Target, the proteasome ATPase from Actinomycetes: MAAHDDDMNRGIRPGRGSDDPAGQIAYLEQEIAVLRRKLADSPRHTRILEERIVELQTNLAGVSAQNERLANTLREARDQIVALKEEVDRLAQPPAGFGVFLTANEDGTADIFTGAANSG

Starting minibinder, 82 residues: SEELERAKKMAKKLRARVERELDYFDDPIEERLKENLSDDDEDAEEIEAALERRKELKENLEEAYEELEEILEKIDEQIEAQ

Predicted structure:
């Protein structure tokens, strides 16, 4: 039968340095119990990590959707602000040229500026 | 004057809309993302980019709010002058 690859005398000696079958079995059974507990905990740790990944991806998707909505609102607001500025500027301006005609009604005479003849 | 009052109502409505969007930034989603983030996370760069974009949008919305405040001040001045 093939030789043992491990140096059994170096690695697994819970008792004496010789081969004690009962001590060796007890040691290996303890190691199996530890490994079984680690293996049983691995699915739980994996599930916890998976749940946190889903939560992170959900929150990121939420921020990304919010960013898109805010960008659309900002774009619309900027367009309306430009339009409001133009409307307010237009409403603040006096009538050009034709306003001179309209001021003639104040003193009951038609003072029209035609080549500097009259100045109202 | 009716046109100035109409412009005032439009500016107030837009200001209220911008203000509602600014109130949305009270959501603690940024803190939740940072708490779940580790240096090993492959999504860290994407999350940081999304949070930086969110900050830029907030700053731009605040600027829009200030512009609307200035527009409303100009409108009130024009109404008083009439």
């Amino acid at each position: 039968m093939a030789a043992h690859d491990d140096d059994m005398n170096r690695g697994i000696r819970p008792g004496r340095g010789s081969d004690d079958p009962a001590g060796q079995i007890a040691y290996l059974e303890q190691e199996i119990a530890v490994l079984r507990r680690k293996l049983a905990d691995s699915p739980r740790h994996t599930r916890i990590l998976e749940e946190r990944i889903v939560e992170l991806q959900t929150n990121l998707a939420g921020v990304s959707a919010q960013n898109e909505r805010l960008a659309n609102t900002l774009r619309e607001a900027r367009d309306q602000i430009v339009a409001l500025k133009e409307e307010v500027d237009r409403l603040a301006q006096p009538p050009a040229g034709f306003g001179v005609f309209l001021t003639a009604n104040e003193d009951g005479t038609a003072d029209i500026f035609t080549g500097a003849a009259n100045s109202g | 004057s009716e046109e100035l009052e109409r412009a005032k109502k439009m500016a107030k409505k837009l200001r209220a809309r911008v203000e509602r969007e600014l109130d949305y930034f009270d959501d603690p989603i940024e803190e939740r993302l940072k708490e779940n983030l580790s240096d090993d996370d492959e999504d860290a760069e994407e999350i940081e980019a999304a949070l930086e974009r969110r900050k830029e949008l907030k700053e731009n919305l605040e600027e829009a709010y200030e512009e609307l405040e200035e527009i409303l001040e100009k409108i009130d001045e024009q109404i008083e002058a009439q």

The site was a long helical stretch of the target. The three-helix starting binder lay along it from Leu56 to Ala92, covering a hydrophobic stripe interspersed with polar residues such as Asn59, Gln66 and Asn67. All structures and binding outcomes here were computational estimates, and none was measured.

Each round mutated the best binder so far, called the parent. Mutations always refer to the binder, and the contact partners listed for them belong to the target.

## Round 1

The mutations were p.Asp40Phe, p.Ala50Thr and p.Arg54Ser. Asp40, in a loop, had no steady target contact. In helix 3, Ala50 made a backbone hydrogen bond to target Asn67, and Arg54 hydrogen-bonded to Gln66.

Computed binding went up, and this variant became the parent. Phe40 packed against target Arg52, Ile53 and Leu56. Thr50 kept the backbone bond and added Leu60 and Val63, while Ser54 only grazed the target. Binder Asn36 and Asp43 also gained contacts. Covering more hydrophobic surface probably outweighed the lost hydrogen bond, though no single mutation could be credited.

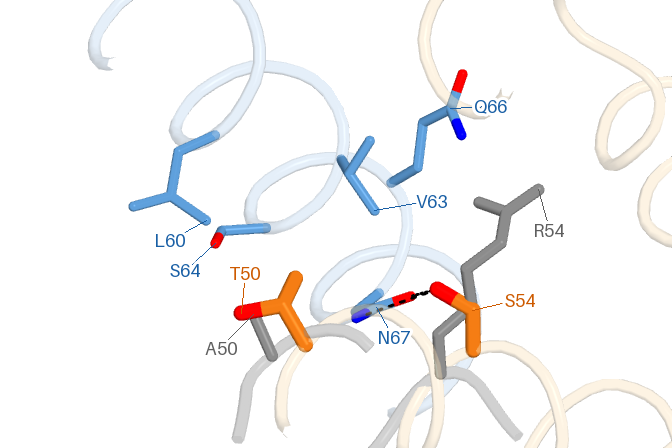
Binder mutations p.Ala50Thr and p.Arg54Ser (old side chains gray, new ones orange) near target Leu60, Val63, Gln66 and Asn67 (blue). The close-ups each come from a single predicted structure, whose polar contacts are dashed; the text follows the consensus of the predictions, so the two can differ.

## Round 2

Next came p.Phe25Val and p.Glu35Ala. Loop residue Phe25 rested on target Leu70, while Glu35 in helix 2 had no consistent partner.

The pair outperformed the parent in silico and was carried forward. Val25 touched both Gln66 and Leu70, and Ala35 stayed out of contact. Binder Glu30 gained a hydrogen bond to target Gln66, and binder Leu61 reached target Thr73. The smaller valine may have let the loop settle closer, but an indirect contribution from Ala35 remained possible.

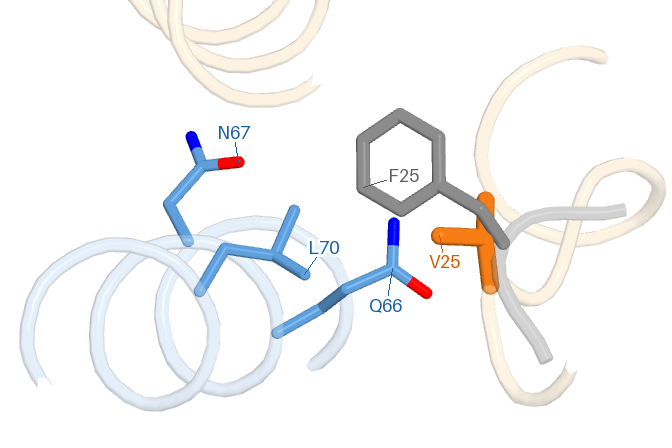
p.Phe25Val beside target Gln66, Asn67 and Leu70.

## Round 3

This round combined p.Ile29Gln, p.Arg53Glu and p.Lys74Arg. Ile29 in helix 2 covered target Asn59, Gly62 and Val63. In helix 3, Arg53 lay against Asn67 and Lys74 against Val88.

The predicted effect was strongly negative, and the parent stayed. No reliable complex emerged. A polar amide in a hydrophobic contact and a charge reversal were both plausible causes.

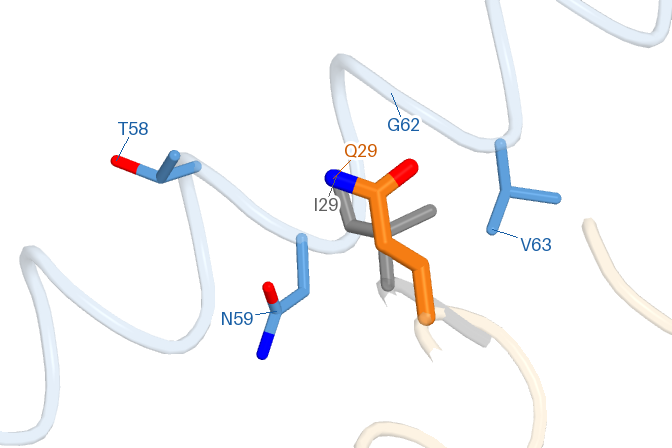
p.Ile29Gln with target Thr58, Asn59, Gly62 and Val63.

## Round 4

Here p.Asp39Glu accompanied p.Arg53Glu and p.Asn60Gly. Asp39 in helix 2 brushed target Arg52, Arg53 touched Asn67, and Asn60 in helix 3 packed against Leu74.

This was a far poorer predicted binder, with no dependable pose, and it was dropped. Glycine removes a side chain and tends to destabilize helices, which may have compounded any cost of the charge reversal.

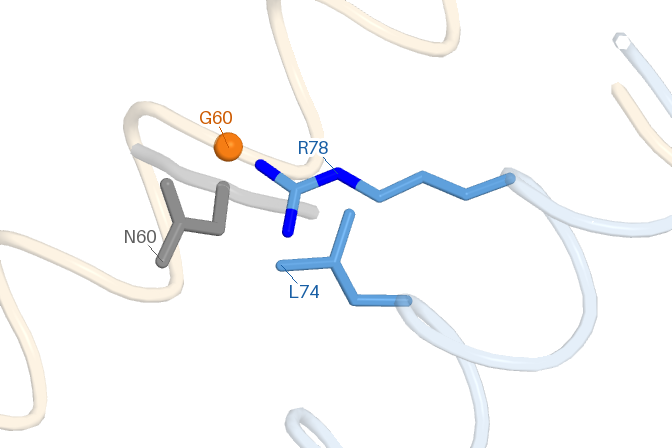
p.Asn60Gly near target Leu74 and Arg78.

## Round 5

The changes were p.Asp26Asn, p.Ile29Gln and p.Asn36Ser. Loop residue Asp26 had a backbone hydrogen bond with target Gln66, and Ile29 sat over Asn59, Gly62 and Val63. Asn36 in helix 2 touched Leu56 and hydrogen-bonded to Asn59.

Computed binding fell sharply, so none was kept. The binder could not be placed with confidence. Gln29 was again a suspect, and serine may have been too short to reach target Asn59.

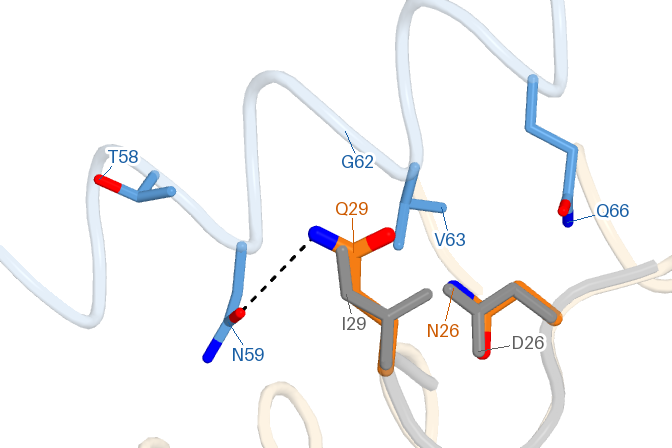
p.Ile29Gln and p.Asp26Asn with target Asn59, Gly62, Val63 and Gln66.

## Round 6

This variant carried p.Asp39Glu, p.Lys55Glu and p.Gln78Met. Asp39 grazed target Arg52, Lys55 in helix 3 had no stable partner, and Gln78, near that helix's end, touched Ala92.

Computed binding was essentially unchanged, and the parent was retained. Glu39 formed a salt bridge with Arg52, Met78 spread across Val88, Leu91 and Ala92, and Glu55 stayed out of contact. The additions lay at the ends of the interface, where solvent exposure may have limited their value.

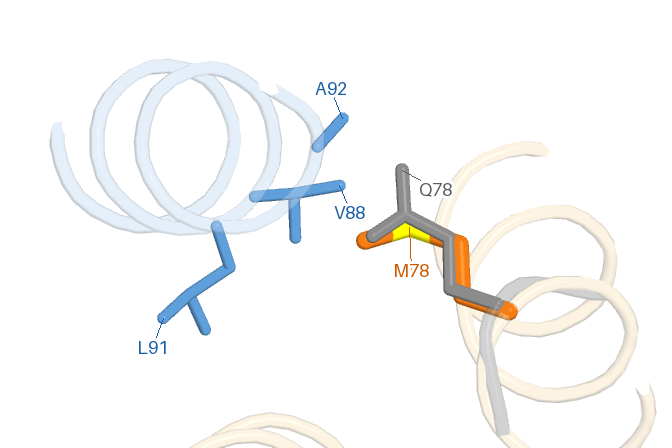
p.Gln78Met against target Val88, Leu91 and Ala92.

## Round 7

Next were p.Leu33Ile, p.Leu61Val and p.Gln78Ile. Leu33 in helix 2 contacted target Asn59, Leu60 and Val63. Leu61 in helix 3 contacted Leu70, Thr73 and Leu74, and Gln78 met Ala92.

The set was computed to be highly unfavorable and was discarded without yielding a credible pose. All three replacements branch at the beta carbon, which suits helices less well and may have disrupted packing despite their hydrophobicity.

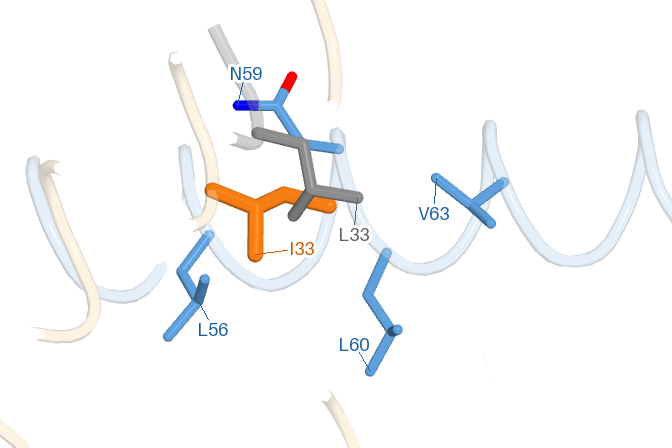
p.Leu33Ile among target Leu56, Asn59, Leu60 and Val63.

## Round 8

This round paired p.Ile29Gln with p.Asp39Glu. Ile29 packed against target Asn59, Gly62 and Val63, and Asp39 lightly touched Arg52.

The variant underperformed badly in silico and was set aside. Gln29 hydrogen-bonded to the backbone of target Thr58 and still touched Asn59 and Gly62, but lost Val63. Glu39 again bridged to Arg52. Since Glu39 had been tolerated in round 6, Gln29 was the likelier cause: a new hydrogen bond apparently did not repay the lost hydrophobic packing.

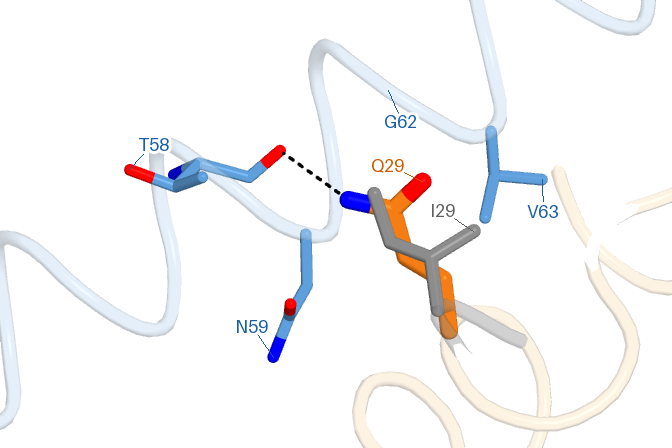
p.Ile29Gln beside target Thr58, Asn59, Gly62 and Val63.

## Round 9

The mutations were p.Glu3Asp, p.Tyr24Glu and p.Arg53Lys. In helix 1, Glu3 rested on target Leu91 and Tyr24 skimmed Gln66. Arg53 lay against Asn67.

Computed binding dropped steeply, leaving the parent in place. There was no trustworthy pose, and the contacts did not explain so large a loss. Lys53 preserved the positive charge, so charge reversal there could not be responsible.

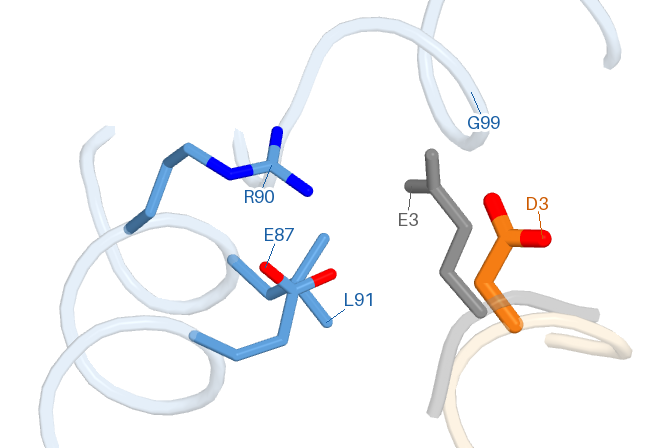
p.Glu3Asp, overlaid on the parent's pose, near target Glu87, Arg90 and Leu91.

## Round 10

Here p.Leu14Ile joined p.Glu21Gln and p.Leu57Pro. In helix 1, Leu14 touched target Ala77 and Gln80, and Glu21 touched Thr73. Leu57, midway along helix 3, packed against Asn67, Leu70 and Ala71.

A much poorer predicted binder resulted, and it was not kept. Its placement was uncertain. Proline was the leading suspect, because it cannot donate a helical backbone hydrogen bond and would remove leucine's reach at the center of the interface.

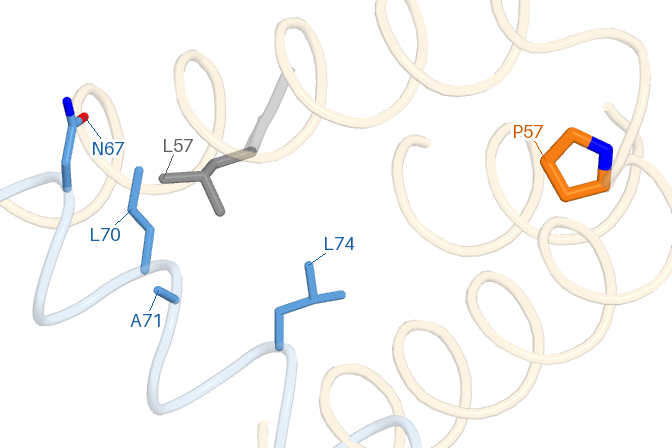
p.Leu57Pro, overlaid on the parent's pose, with target Asn67, Leu70, Ala71 and Leu74.

## Round 11

This pair was p.Glu30Thr and p.Leu57Val. Glu30 in helix 2 touched target Val63 and hydrogen-bonded to Gln66, while Leu57 covered Asn67, Leu70 and Ala71.

The predicted effect was large and negative, so the parent stood. No convincing complex formed in the model. Both replacements were shorter and beta-branched, and either could have fallen short of its partners.

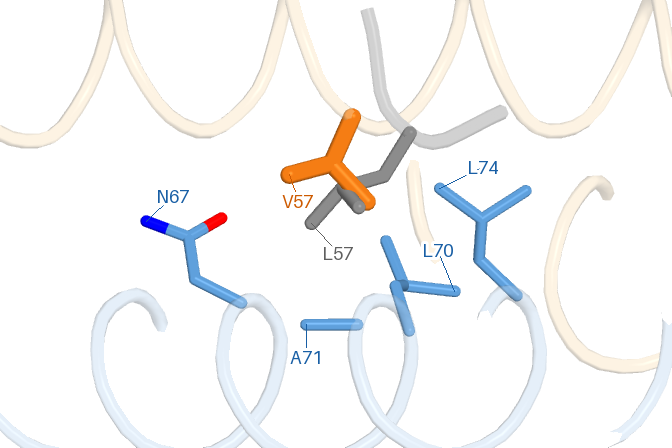
p.Leu57Val facing target Asn67, Leu70, Ala71 and Leu74.

## Round 12

Helix 3 received p.Asp43Asn and p.Lys74Arg. Asp43 lay against target Leu56, and Lys74 against Val88.

In silico the variant matched the parent and did not replace it. Both contacts survived, and Arg74 added a salt bridge to target Asp89. Binder Glu21 and Asp39 also bridged to target Arg69 and Arg52, respectively. Exposed ion pairs compete with water, perhaps explaining the lack of gain. Arg74 now looked an unlikely cause of the round 3 loss.

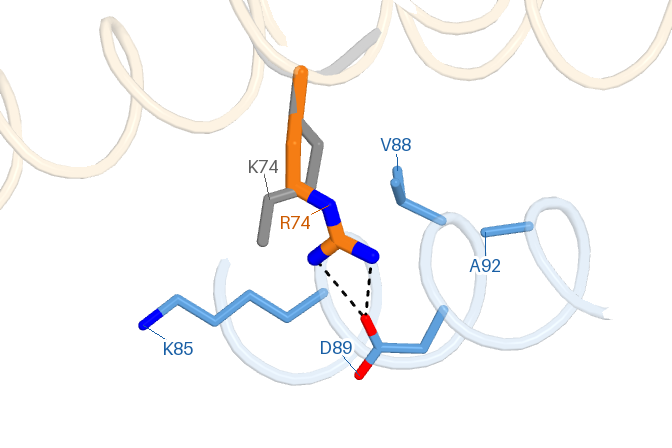
p.Lys74Arg near target Lys85, Val88 and Asp89.

## Round 13

Helix 2 received p.Glu30Ile, p.Leu33Trp and p.Asn36Asp. Glu30 and Asn36 hydrogen-bonded to target Gln66 and Asn59, respectively, and Leu33 packed against Asn59, Leu60 and Val63.

Computed binding went far down, and the variant was dropped. With no reliable pose, the cause stayed open. Tryptophan may have crowded a leucine-sized space, and isoleucine could not preserve the side-chain hydrogen bond.

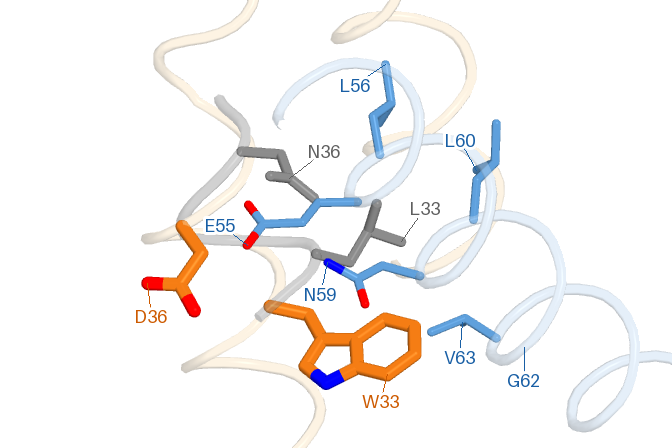
p.Leu33Trp and p.Asn36Asp, overlaid on the parent's pose, with target Leu56, Asn59, Leu60 and Val63.

## Round 14

This round joined p.Leu14Gly to p.Arg53Glu. Leu14 packed against target Ala77 and Gln80, and Arg53 against Asn67.

The pair was computed to be strongly unfavorable and was not adopted. The pose was again unresolved. Glycine probably left a gap and loosened helix 1, but Glu53 had already appeared in large losses and could have sufficed.

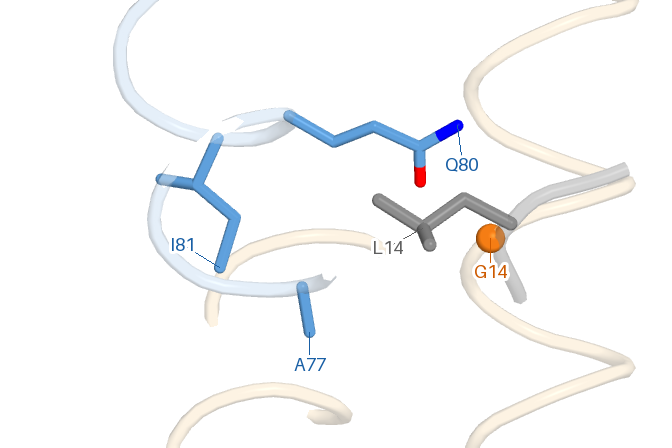
p.Leu14Gly opposite target Ala77, Gln80 and Ile81.

## Round 15

The changes were p.Arg17Asn, p.Asp39Glu and p.Leu68Trp. Arg17 in helix 1 formed a salt bridge with target Glu76, Asp39 brushed Arg52, and Leu68 in helix 3 touched Ile81.

This variant fell far behind the parent in silico and was discarded. It gave no dependable binding geometry. Losing the salt bridge or accommodating the bulky tryptophan seemed likelier causes than the previously tolerated Glu39.

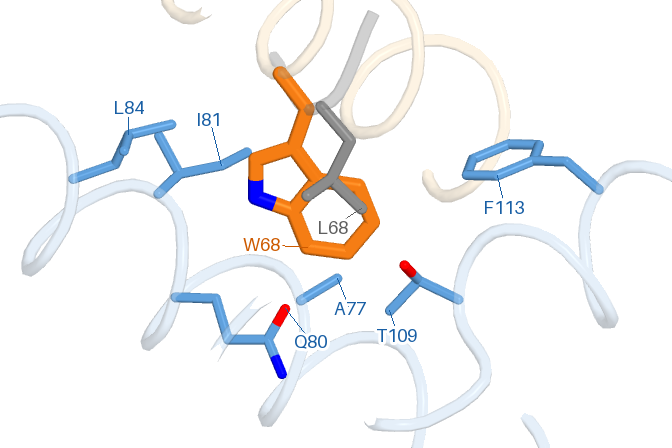
p.Leu68Trp near target Ala77, Gln80, Ile81 and Leu84.

## Round 16

Here p.Arg53Glu was paired with p.Leu68Phe. Arg53 touched target Asn67, and Leu68 touched Ile81.

The predicted effect was strongly negative, and the parent remained. Glu53 still touched Asn67, while Phe68 reached Ala77, Ile81 and Leu84. Binder Met10 gained target Leu84, binder Asp39 bridged to target Arg52, and binder Leu14 lost target Ala77. These contacts did not explain the drop, although every variant with Glu53 had fared badly.

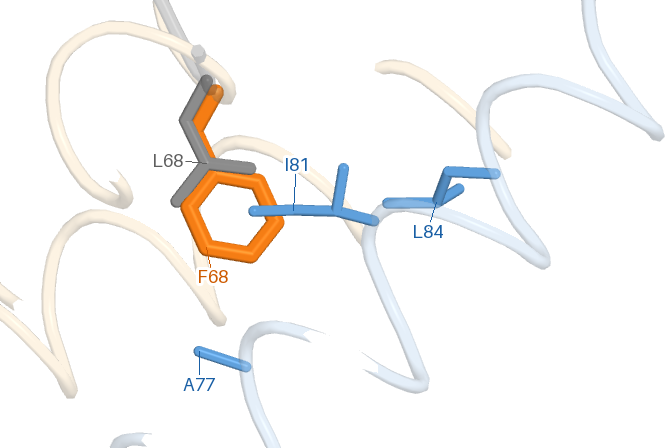
p.Leu68Phe against target Ala77, Ile81 and Leu84.

## Round 17

Next came p.Tyr24Gly, p.Val25Thr and p.Thr50Leu. Tyr24 grazed target Gln66, and Val25 touched Gln66 and Leu70. Thr50 packed against Leu60 and Val63, with a backbone hydrogen bond to Asn67.

The predicted effect was neutral, so the parent was kept. Gly24 lost contact, while Thr25, shaped much like valine, retained both partners. Leu50 traded Val63 for Ser64 but preserved Leu60 and the backbone bond, and binder Glu30 also lost target Val63. These positions appeared to allow some variation.

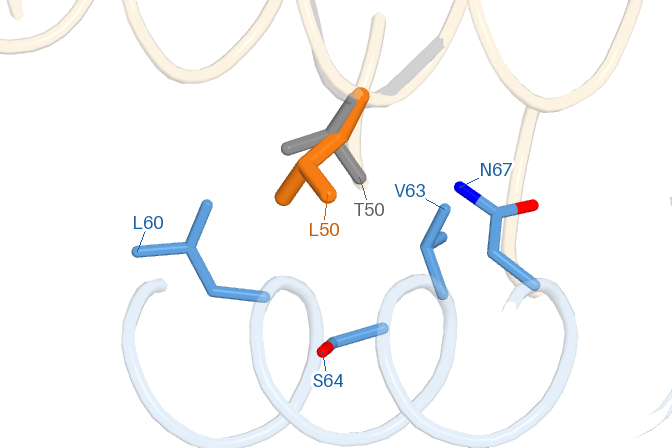
p.Thr50Leu with target Leu60, Val63, Ser64 and Asn67.

## Round 18

This variant combined p.Arg32Lys and p.Leu68Phe. Arg32 in helix 2 skimmed target Asn59, and Leu68 rested on Ile81.

Computed binding held about level, and the parent did not change. Lys32 remained marginal. Phe68 again covered Ala77, Ile81 and Leu84 while binder Leu14 lost target Ala77, suggesting that packing was partly just redistributed. Tolerance of Phe68 here pointed to Glu53 as the problem in round 16.

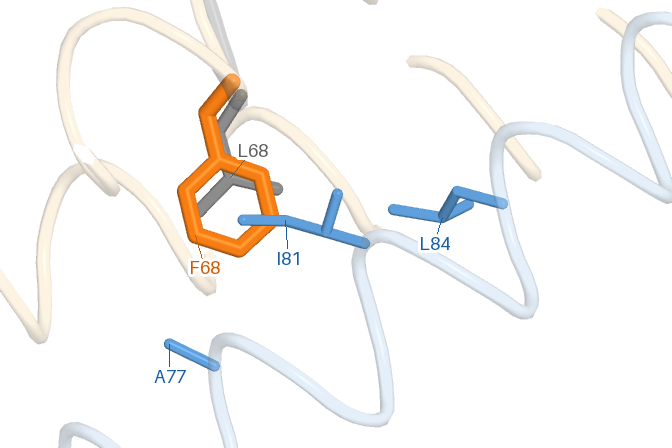
p.Leu68Phe beside target Ala77, Ile81 and Leu84.

## Round 19

The mutations were p.Glu3Gln, p.Arg32Asn and p.Leu57Phe. Glu3 touched target Leu91, Arg32 brushed Asn59, and Leu57 packed against Asn67, Leu70 and Ala71.

The result was a far poorer predicted binder, lacking a reliable pose, and it was dropped. Proline, valine and phenylalanine at binder position 57 had all accompanied large losses, suggesting a need for leucine's shape, though none was tested alone.

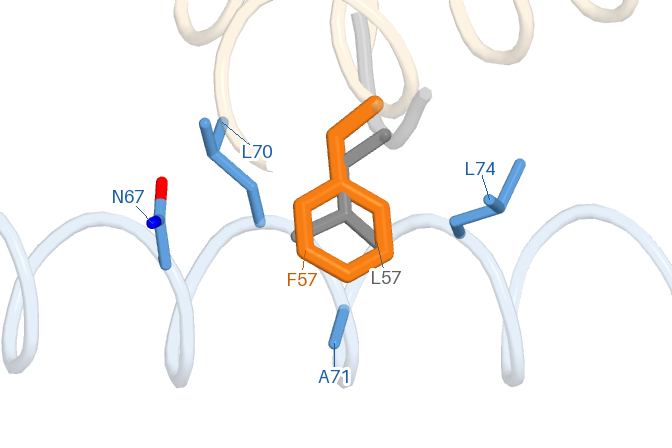
p.Leu57Phe among target Asn67, Leu70, Ala71 and Leu74.

## What the predictions favored

The best design came from round 2: SEELERAKKMAKKLRARVERELDYVDDPIEERLKANLSDFDEDAEEIEATLERSKELKENLEEAYEELEEILEKIDEQIEAQ

It carried p.Phe25Val, p.Glu35Ala, p.Asp40Phe, p.Ala50Thr and p.Arg54Ser, and was a better predicted binder than the start, with a confidently modelled interface.

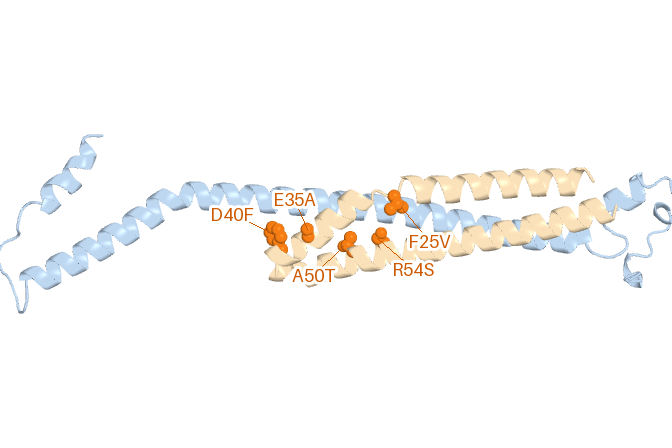
The whole final complex, with the target pale blue, the binder pale orange and side chains differing from the start as orange spheres.

The predictions favored well-fitted hydrophobic side chains along the target helix. Binder Ile29 and Leu33 covered the area around target Val63, and binder Leu57 and Leu61 the area around target Leu70. Binder Leu14 met target Ala77, and leucine or phenylalanine at binder position 68 suited target Ile81. The gains came with phenylalanine at binder position 40 over target Ile53 and Leu56, threonine at 50 and a compact residue at 25, each introduced alongside other mutations.

Among the binder's polar residues, the predictions favored retaining Arg53 against target Asn67. Arg17, Glu30 and Asn36, paired with target Glu76, Gln66 and Asn59 respectively, also looked worth keeping, on weaker evidence. Extra salt bridges and packing at the ends brought no computed gain in rounds 6 and 12.

The clearest things to avoid in the binder were glutamine at 29, glutamate at 53 and replacing Leu57. More tentatively, the predictions disfavored glycine, proline, tryptophan or beta-branched residues in place of the helical leucines that faced the target.